The starting design was a 67-residue minibinder that lay against a CHAT domain-containing protein from Catenulispora, touching it with a helix, two strands and the loops around them. Every structure and outcome here was computed, and none has been checked at the bench.

The target sequence was: MILSVCRDDLKGTWEVAKCSLHAHPDVFHSAHLVFESEVPMLGVNEDLYVIAHGASIGDEGKPVIGDAHDALYLDAPTFWENVKNIFPEGYQASVYVSACESADPGPGLDFSFTEMFAVYVKSERSVNCRVYGHKGSVGGEIPLPDEDLWIEADLA

The starting binder was: MKLLRMMDYLSRTYGDEFDVEVRRLAPDEPFDDSFVDATVPPGSDTGLPPGRYRFRFRIRSASRLPQ

A model of the two together, with the target as the first chain:
């Protein structure tokens, strides 16, 4: 499943979600706007791909994802509160955060958006979920899971 | 270390909206990848004795969208 972190279907992140789904339907399966009325619950083994704008020091010096066009900025705790309802009990798949600098620590911080998000997923649902982010800039289609571009969140 | 810095950041950023539960693991209790388990080293400035702990992080949010 792809989630596009934007308010409407007129955004570049939504175009990336549609292009990625069209190119690799066997990897992505579906695409949804994060705030649509009924986002389906993930399967226990269904990977989640998040497409958003991102910055390691975006809103008030904190790592955020969202949509700059609508001044939509979500830190990891806020993003979790908005998406937690789609995570089943016993979820054991992977989350891929396709947003710029989502694996980069903010200045003066030693953690990234993806590292903070991983803490909340594990805290709320006690699941063997893996969370991946992206260092630096990301653009175009969502990288495939077997591409050497993803950085796993490390909490140890 | 990283987890403890996250706790400090969340406490400063969210104040009373941030909550964390901390349980010390039993001596024979293994770490579990389904939880947020970590070792607190000697000489940390956390106020926690050295040991193995399980953490649960929560943010009490009134909205599904940022304020």
């Amino acid at each position: 499943m792809i989630l596009s972190v934007c308010r409407d279907d007129l955004k570049g992140t939504w175009e990336v979600a549609k292009c990625s789904l069209h190119a690799h339907p066997d990897v992505f399966h579906s695409a949804h706007l994060v705030f649509e009325s009924e986002v389906p619950m993930l399967g226990v083994n269904e990977d989640l791909y998040v497409i958003a704008h991102g910055a390691s020091i975006g809103d008030e010096g904190k790592p955020v994802i969202g949509d700059a066009h609508d001044a939509l900025y979500l830190d990891a705790p806020t993003f979790w509160e908005n998406v937690k309802n789609i995570f089943p009990e016993g979820y054991q798949a992977s989350v891929y955060v396709s947003a710029c600098e989502s694996a980069d620590p903010g200045p003066g911080l030693d953690f990234s958006f993806t590292e903070m998000f991983a803490v909340y997923v594990k805290s709320e649902r006690s699941v063997n979920c893996r969370v991946y982010g992206h260092k630096g800039s990301v653009g175009g289609e969502i990288p495939l899971p077997d591409e050497d571009l993803w950085i796993e969140a490390d909490l140890a | 270390m990283k987890l403890l810095r996250m706790m400090d950041y969340l406490s400063r950023t969210y104040g009373d909206e941030f909550d964390v539960e901390v349980r010390r693991l039993a001596p024979d209790e293994p770490f579990d990848d389904s939880f947020v388990d970590a070792t607190v080293p000697p000489g940390s400035d956390t106020g926690l004795p050295p040991g193995r702990y399980r953490f649960r992080f929560r943010i009490r949010s009134a909205s599904r969208l940022p304020q």

Along the binder's first helix, K2 and R5 made salt bridges to the target's E115 and D110, while M6, Y9 and L10 covered a largely hydrophobic patch that included the target's F111, M116, V119 and Y120. From the third strand, binder residues F57 and I59 also reached Y120. The binder's tail, R64 to P66, lay by the target's N82, F35 and L72. Each round mutated the best design so far, the incumbent, and was judged against it.

In round 1, R5M+Y9F+F57S was a large setback for predicted binding, and no reliable pose emerged. The binder had given up R5's salt bridge to the target's D110, the hydroxyl of Y9, and the F57 ring that rested on the target's V119 and Y120. Serine could hardly fill that ring's space, although the three mutations could not be separated.

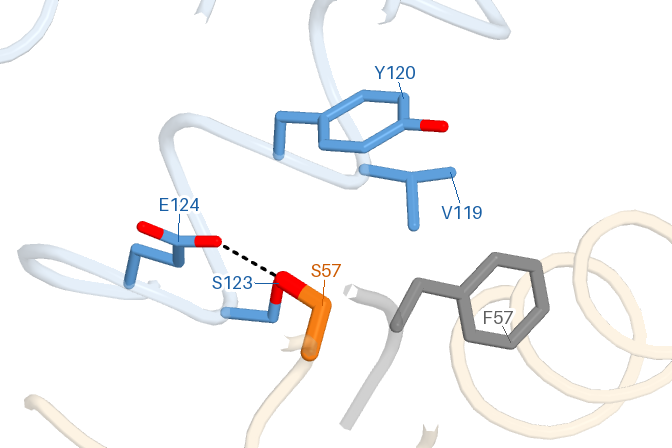
F57S near the target's V119, Y120 and S123, with the old side chain gray, the new one orange and target residues blue. Dashes in these pictures mark polar contacts in a single prediction; the discussion ignores those that don't recur across predictions.

Round 2 brought R5Y+L10K, and the predicted consequence was a heavy loss. The model could not place this variant with confidence. The salt bridge to the target's D110 was again removed, and lysine put a charge where leucine had covered the target's M116 and Y120, probably a costly place to bury one.

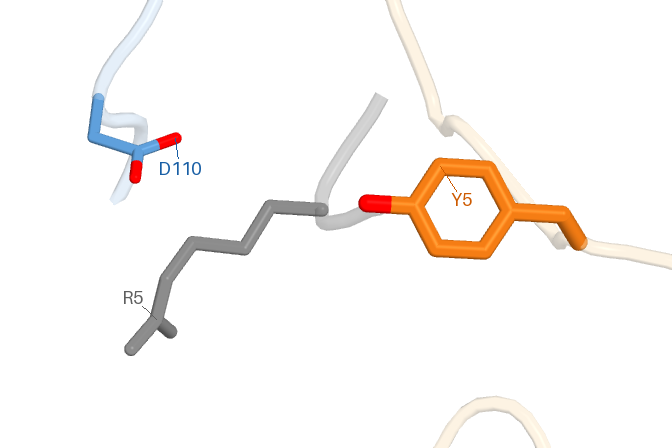
R5Y, overlaid on the earlier pose, beside the target's D110.

The round 3 variant, R5H+V36T+L65F, looked like neither a better nor a worse binder in the model. Histidine traded the salt bridge for a hydrogen bond to the target's D110, and threonine only grazed the target's V119 and K122, where valine had packed. Phenylalanine lost a backbone hydrogen bond to the target's N82 but spread over its F35, L72, L74 and T78. Gains and losses may have cancelled, and the incumbent stayed.

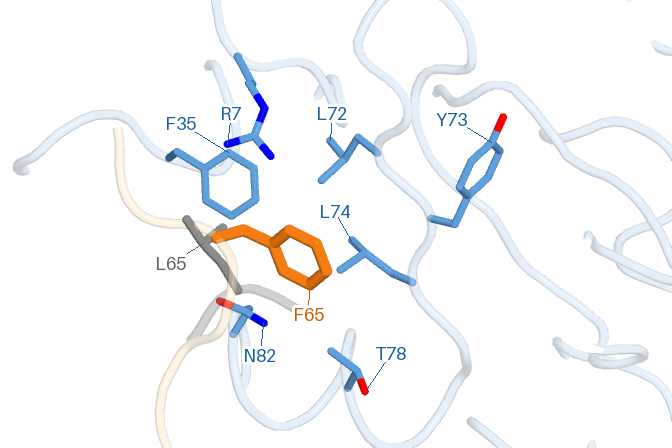
L65F among the target's F35, L72, L74, T78 and N82.

Given K2Y+R64H+L65S in round 4, the model expected sharply diminished binding and found no convincing arrangement. K2 had paired with the target's E115 and hydrogen-bonded to the backbone of its D154, and tyrosine had no positive charge to offer. The tail also lost the arginine that reached the target's N82 and the leucine that lay on its F35.

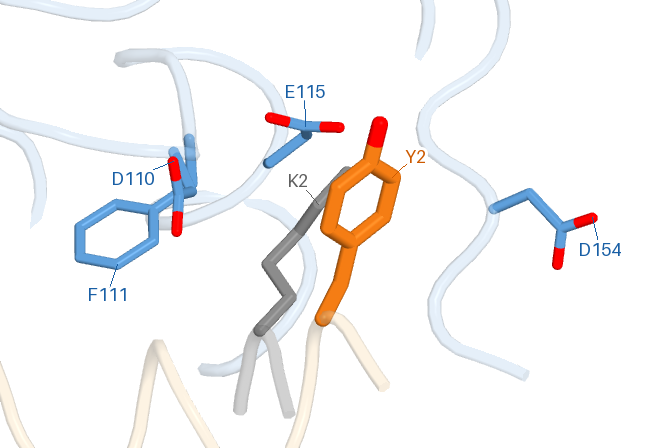
K2Y beside the target's D110, F111, E115 and D154.

In round 5, R64L+L65V was a neutral change for predicted binding. Leucine made no lasting contact, and valine kept only the packing on the target's F35. Both hydrogen bonds to the target's N82 had gone, which suggested that they were dispensable.

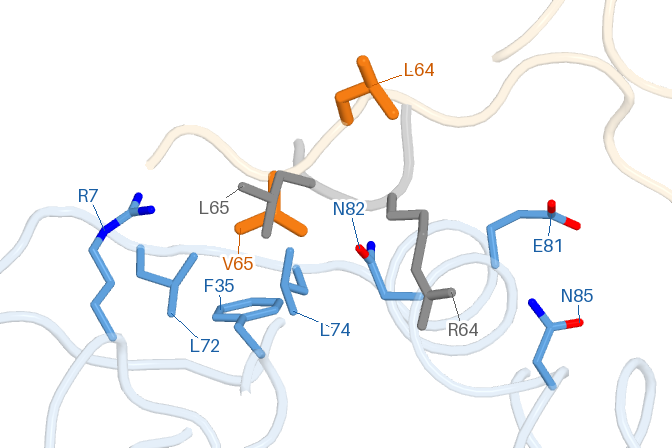
R64L+L65V near the target's F35, L72, L74 and N82.

For L65V+P66A in round 6, the computed binding showed no real difference. This time valine packed on the target's F35, L72, L74 and N82, while alanine exchanged proline's contact with L72 for a backbone hydrogen bond to the target's R7. The tail seemed able to settle in several comparable ways.

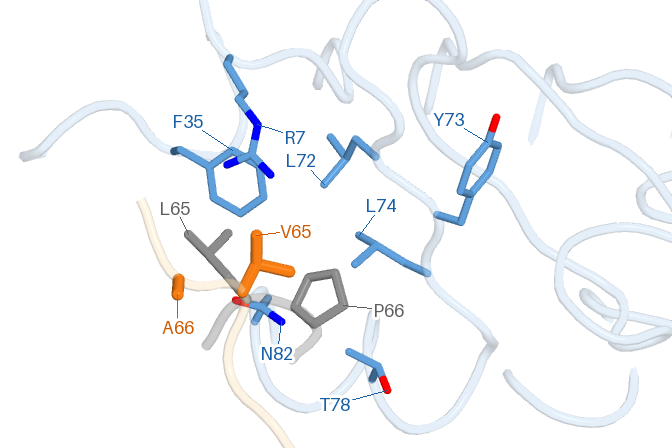
L65V+P66A with the target's R7, F35, L72, L74 and N82.

The round 7 variant, Y9H+F35A, was predicted to bind about as well as the incumbent. Histidine held on to the target's F111 but let go of its L109 and M116, so a smaller ring apparently sufficed. The binder's own F35 had only brushed the target's K122, as did the alanine. The starting design remained the incumbent.

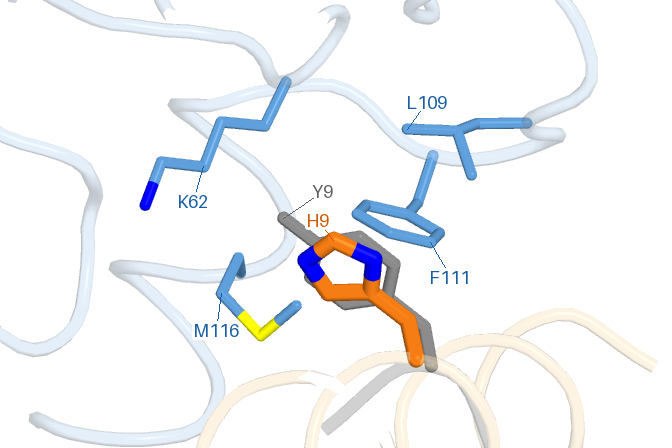
Y9H beside the target's L109, F111 and M116.

Given M6Q+F18E+I59T in round 8, the model expected much poorer binding, with no dependable pose. M6 had sat among the target's F111, E115, M116 and V119, I59 had covered its P77 and Y120, and F18 had skimmed Y120. Making all three polar plausibly weakened the hydrophobic contact, the binder's fold, or both.

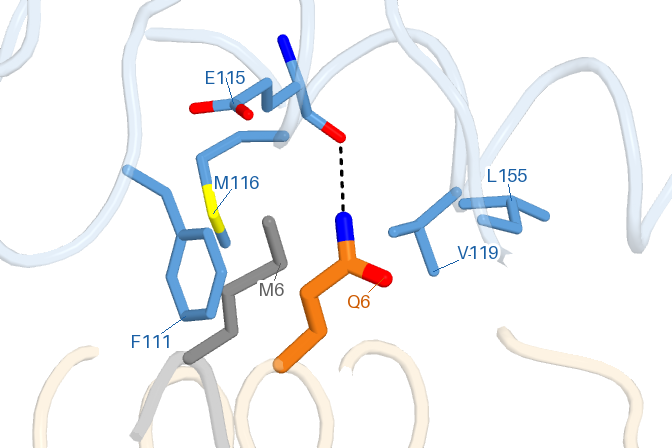
M6Q among the target's F111, E115, M116 and V119.

In round 9, K2L+L3M+I59L was a severe setback for modelled binding, leaving the pose unresolved. Two mutations were conservative, at L3 on the fringe of the target's V119 and at I59 on its P77 and Y120. K2L removed the charge that paired with the target's E115, making it the likeliest suspect.

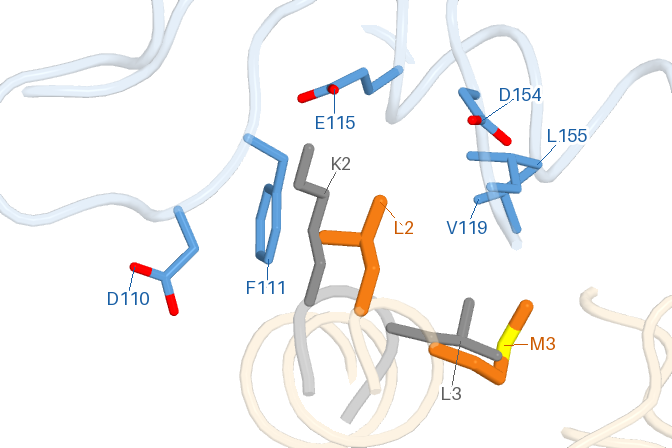
K2L+L3M near the target's D110, E115, V119 and D154.

Round 10 brought R12E+P66L, and the predicted consequence was a gain. Position 12 had no stable contact before or after. Where proline had touched the target's L72, leucine packed on its F35, L74 and N82 and made a backbone hydrogen bond to N82, largely taking over the role of the binder's L65. The hydrophobic pocket may have been better filled, though an indirect effect of R12E remained possible. This variant became the incumbent.

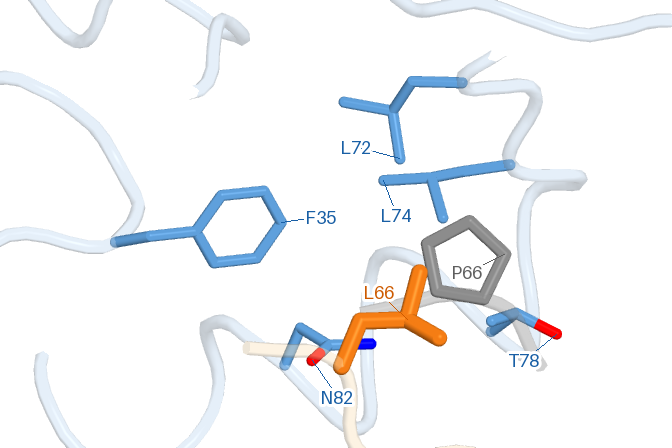
P66L, with the old binder overlaid on the new pose, among the target's F35, L72, L74 and N82.

The round 11 variant, M1Q+L10N+I59L, looked like a better binder to the model and replaced the incumbent. Asparagine kept leucine's packing on the target's M116 and Y120 and added a hydrogen bond to Y120, whose hydroxyl could suit a small, uncharged amide. L59 stayed on the target's P77 and E81 but left Y120, and Q1 merely brushed its D110. The new bond was an appealing explanation, though not an isolated one. I59L had also appeared in round 9, so it was evidently tolerable in other company.

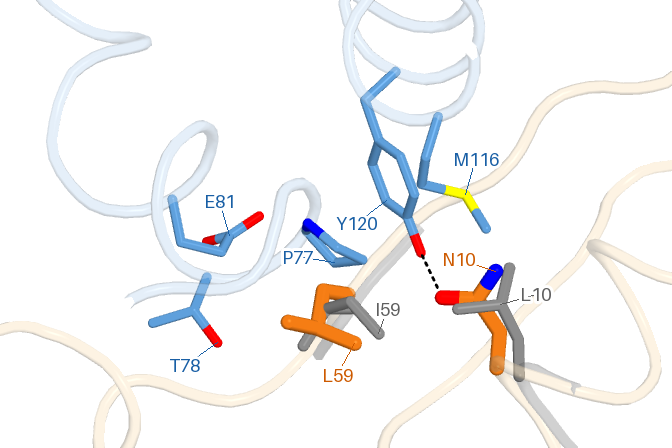
L10N+I59L beside the target's P77, E81, M116 and Y120.

Given D33W+R58H in round 12, the model expected greatly reduced binding and could not settle on a complex. D33 had hydrogen-bonded through its backbone to the target's K122, while R58 had scarcely reached the target's Y120 and E124. A bulky tryptophan might have distorted the binder's loop.

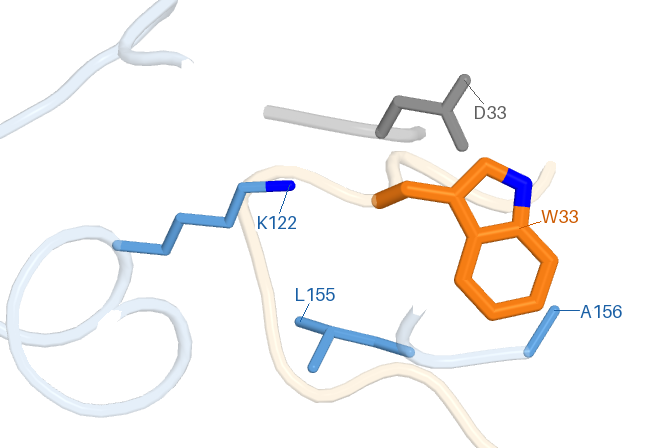
D33W, overlaid on the earlier pose, near the target's K122, L155 and A156.

In round 13, D33A+Q67E was another large setback for predicted binding, again without a trustworthy pose. Q67 had only skirted the target's R7 and F35, and alanine could in principle keep the backbone bond to its K122, so the contacts explained little. With both small and large replacements faring badly, the aspartate may have been shaping its loop.

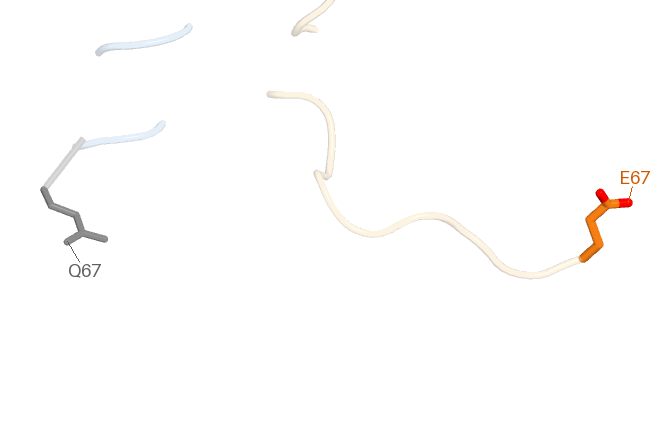
Q67E, overlaid on the earlier pose, with no target residue close enough to draw.

Round 14 brought L3I+A62P, and the computed consequence was a gain. Position 3 moved its packing from the target's V119 to its L155. Proline rested on the target's E81, where alanine had made no steady contact, and the binder's R64 gained a hydrogen bond to that residue's backbone. Proline may have stiffened the loop helpfully, although M6 and Y9 on the binder's helix lost some contacts. Both mutations were carried forward.

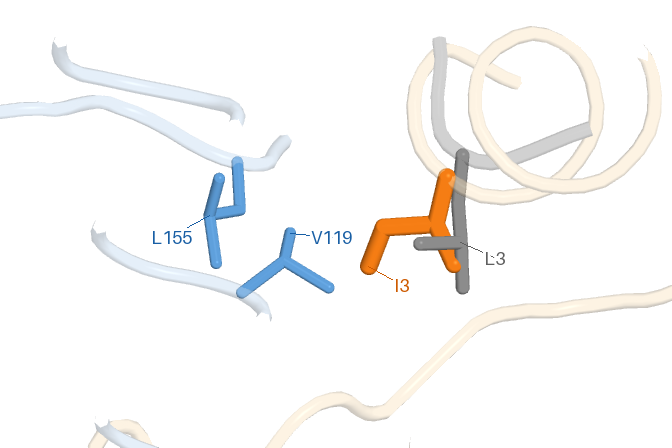
L3I beside the target's V119 and L155.

The round 15 variant, Y9A+Y14K, looked like a far worse binder in the model, which gave it no clear placement. Y9 had covered the target's L109 and F111, and Y14 had packed on its P77 and hydrogen-bonded to its D75. Unlike the earlier histidine, these replacements left no ring at either site, probably sacrificing too much packing.

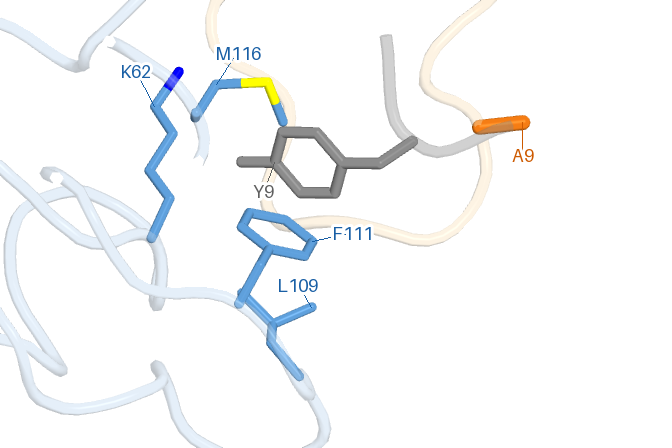
Y9A, overlaid on the earlier pose, near the target's L109, F111 and M116.

Given N10K+P62Y in round 16, the model expected strongly diminished binding and produced no credible pose. Lysine displaced the amide bonded to the target's Y120, and tyrosine replaced the compact proline on its E81. As in round 2, a charge at binder position 10 accompanied a large loss, though never on its own.

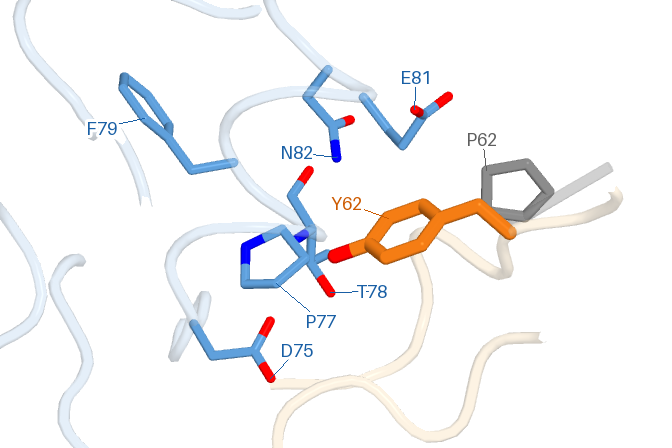
P62Y, overlaid on the earlier pose, near the target's P77, T78, E81 and N82.

In round 17, K2E+I3S+R64Y was a major setback for predicted binding, and the pose was uncertain. Glutamate put a negative charge near the target's D110 and E115, probably turning attraction into repulsion. The isoleucine on the target's L155 and the arginine on its E81 were removed as well.

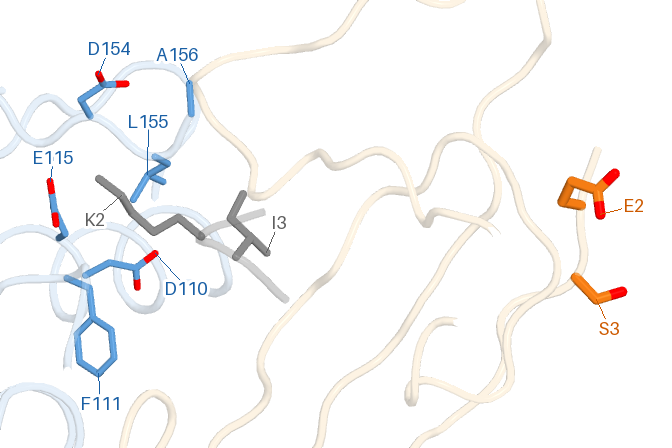
K2E+I3S, overlaid on the earlier pose, near the target's D110, E115, D154 and L155.

Round 18 brought N10L+P62A, and the predicted consequence was a loss, though the complex still had a defined pose. Both positions had returned to their starting residues. Leucine packed on the target's M116 and Y120 without the hydrogen bond, alanine lost touch with its E81, and the binder's R64 lost its bond there. That supported the value of N10 and P62 as a pair, without saying which mattered more.

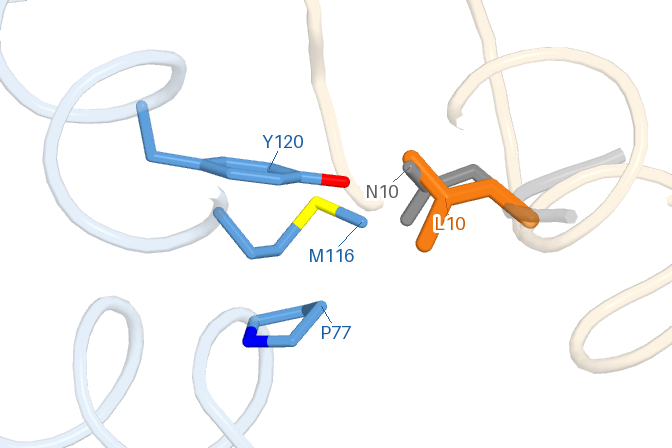
N10L beside the target's P77, M116 and Y120.

The round 19 variant, Q1I+F18L, looked like a much worse binder to the model, with no secure pose. Q1 had only grazed the target's L155 and A156, and F18 its Y120, so the contacts did not account for this. F18 had also been replaced in round 8, and it may have supported the binder's fold.

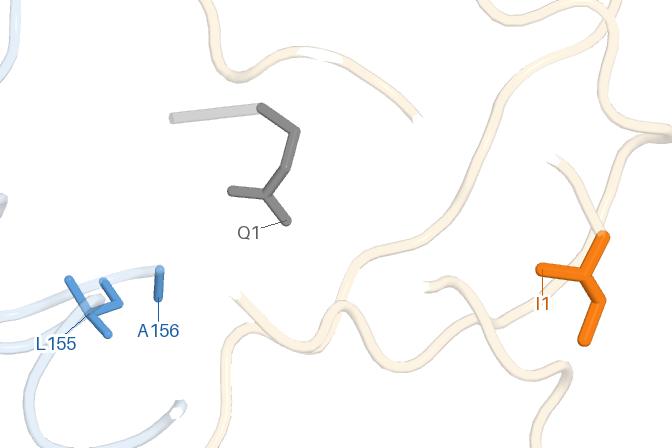
Q1I, overlaid on the earlier pose, near the target's L155 and A156.

The best design overall was therefore the one from round 14, carrying M1Q+L3I+L10N+R12E+I59L+A62P+P66L. It was predicted to bind far better than the start, with a confidently modelled interface. In that structure L65, rather than L66, was again the residue on the target's F35 and N82.

Its sequence was: QKILRMMDYNSETYGDEFDVEVRRLAPDEPFDDSFVDATVPPGSDTGLPPGRYRFRFRLRSPSRLLQ

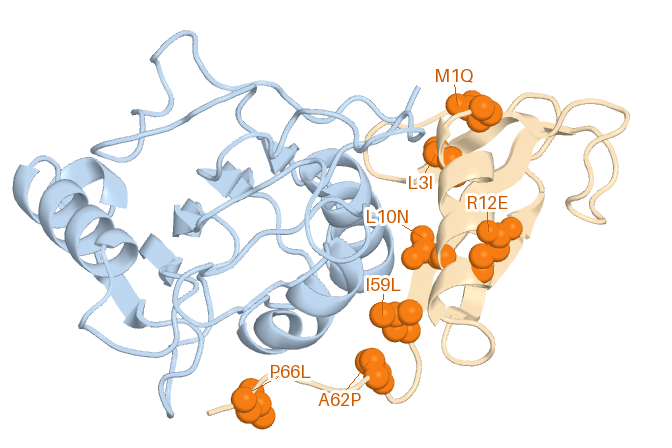
The whole final complex, with the target pale blue, the binder pale orange and the side chains that differ from the start as orange spheres.

So what did this target want? With the caution that mutations always came in groups, the predictions favored lysine at binder position 2 and arginine, or at least histidine, at 5, facing the target's acidic E115 and D110. They favored covering the target's F111, M116, V119 and Y120 with hydrophobic side chains, namely M6, F57 and a ring at 9, alongside an asparagine at 10 that could hydrogen-bond to Y120. Around that centre, the preferred binder had I3 on the target's L155, Y14 and L59 on its P77, P62 on its E81, and a hydrophobic tail over its F35 and L74, where the exact side chains were more negotiable.

The predictions argued against removing the charge at binder position 2, putting lysine at 10, or replacing the central hydrophobic residues with small or polar ones. They also favored leaving the binder's F18 and D33 alone, however little their side chains seemed to contribute at the interface.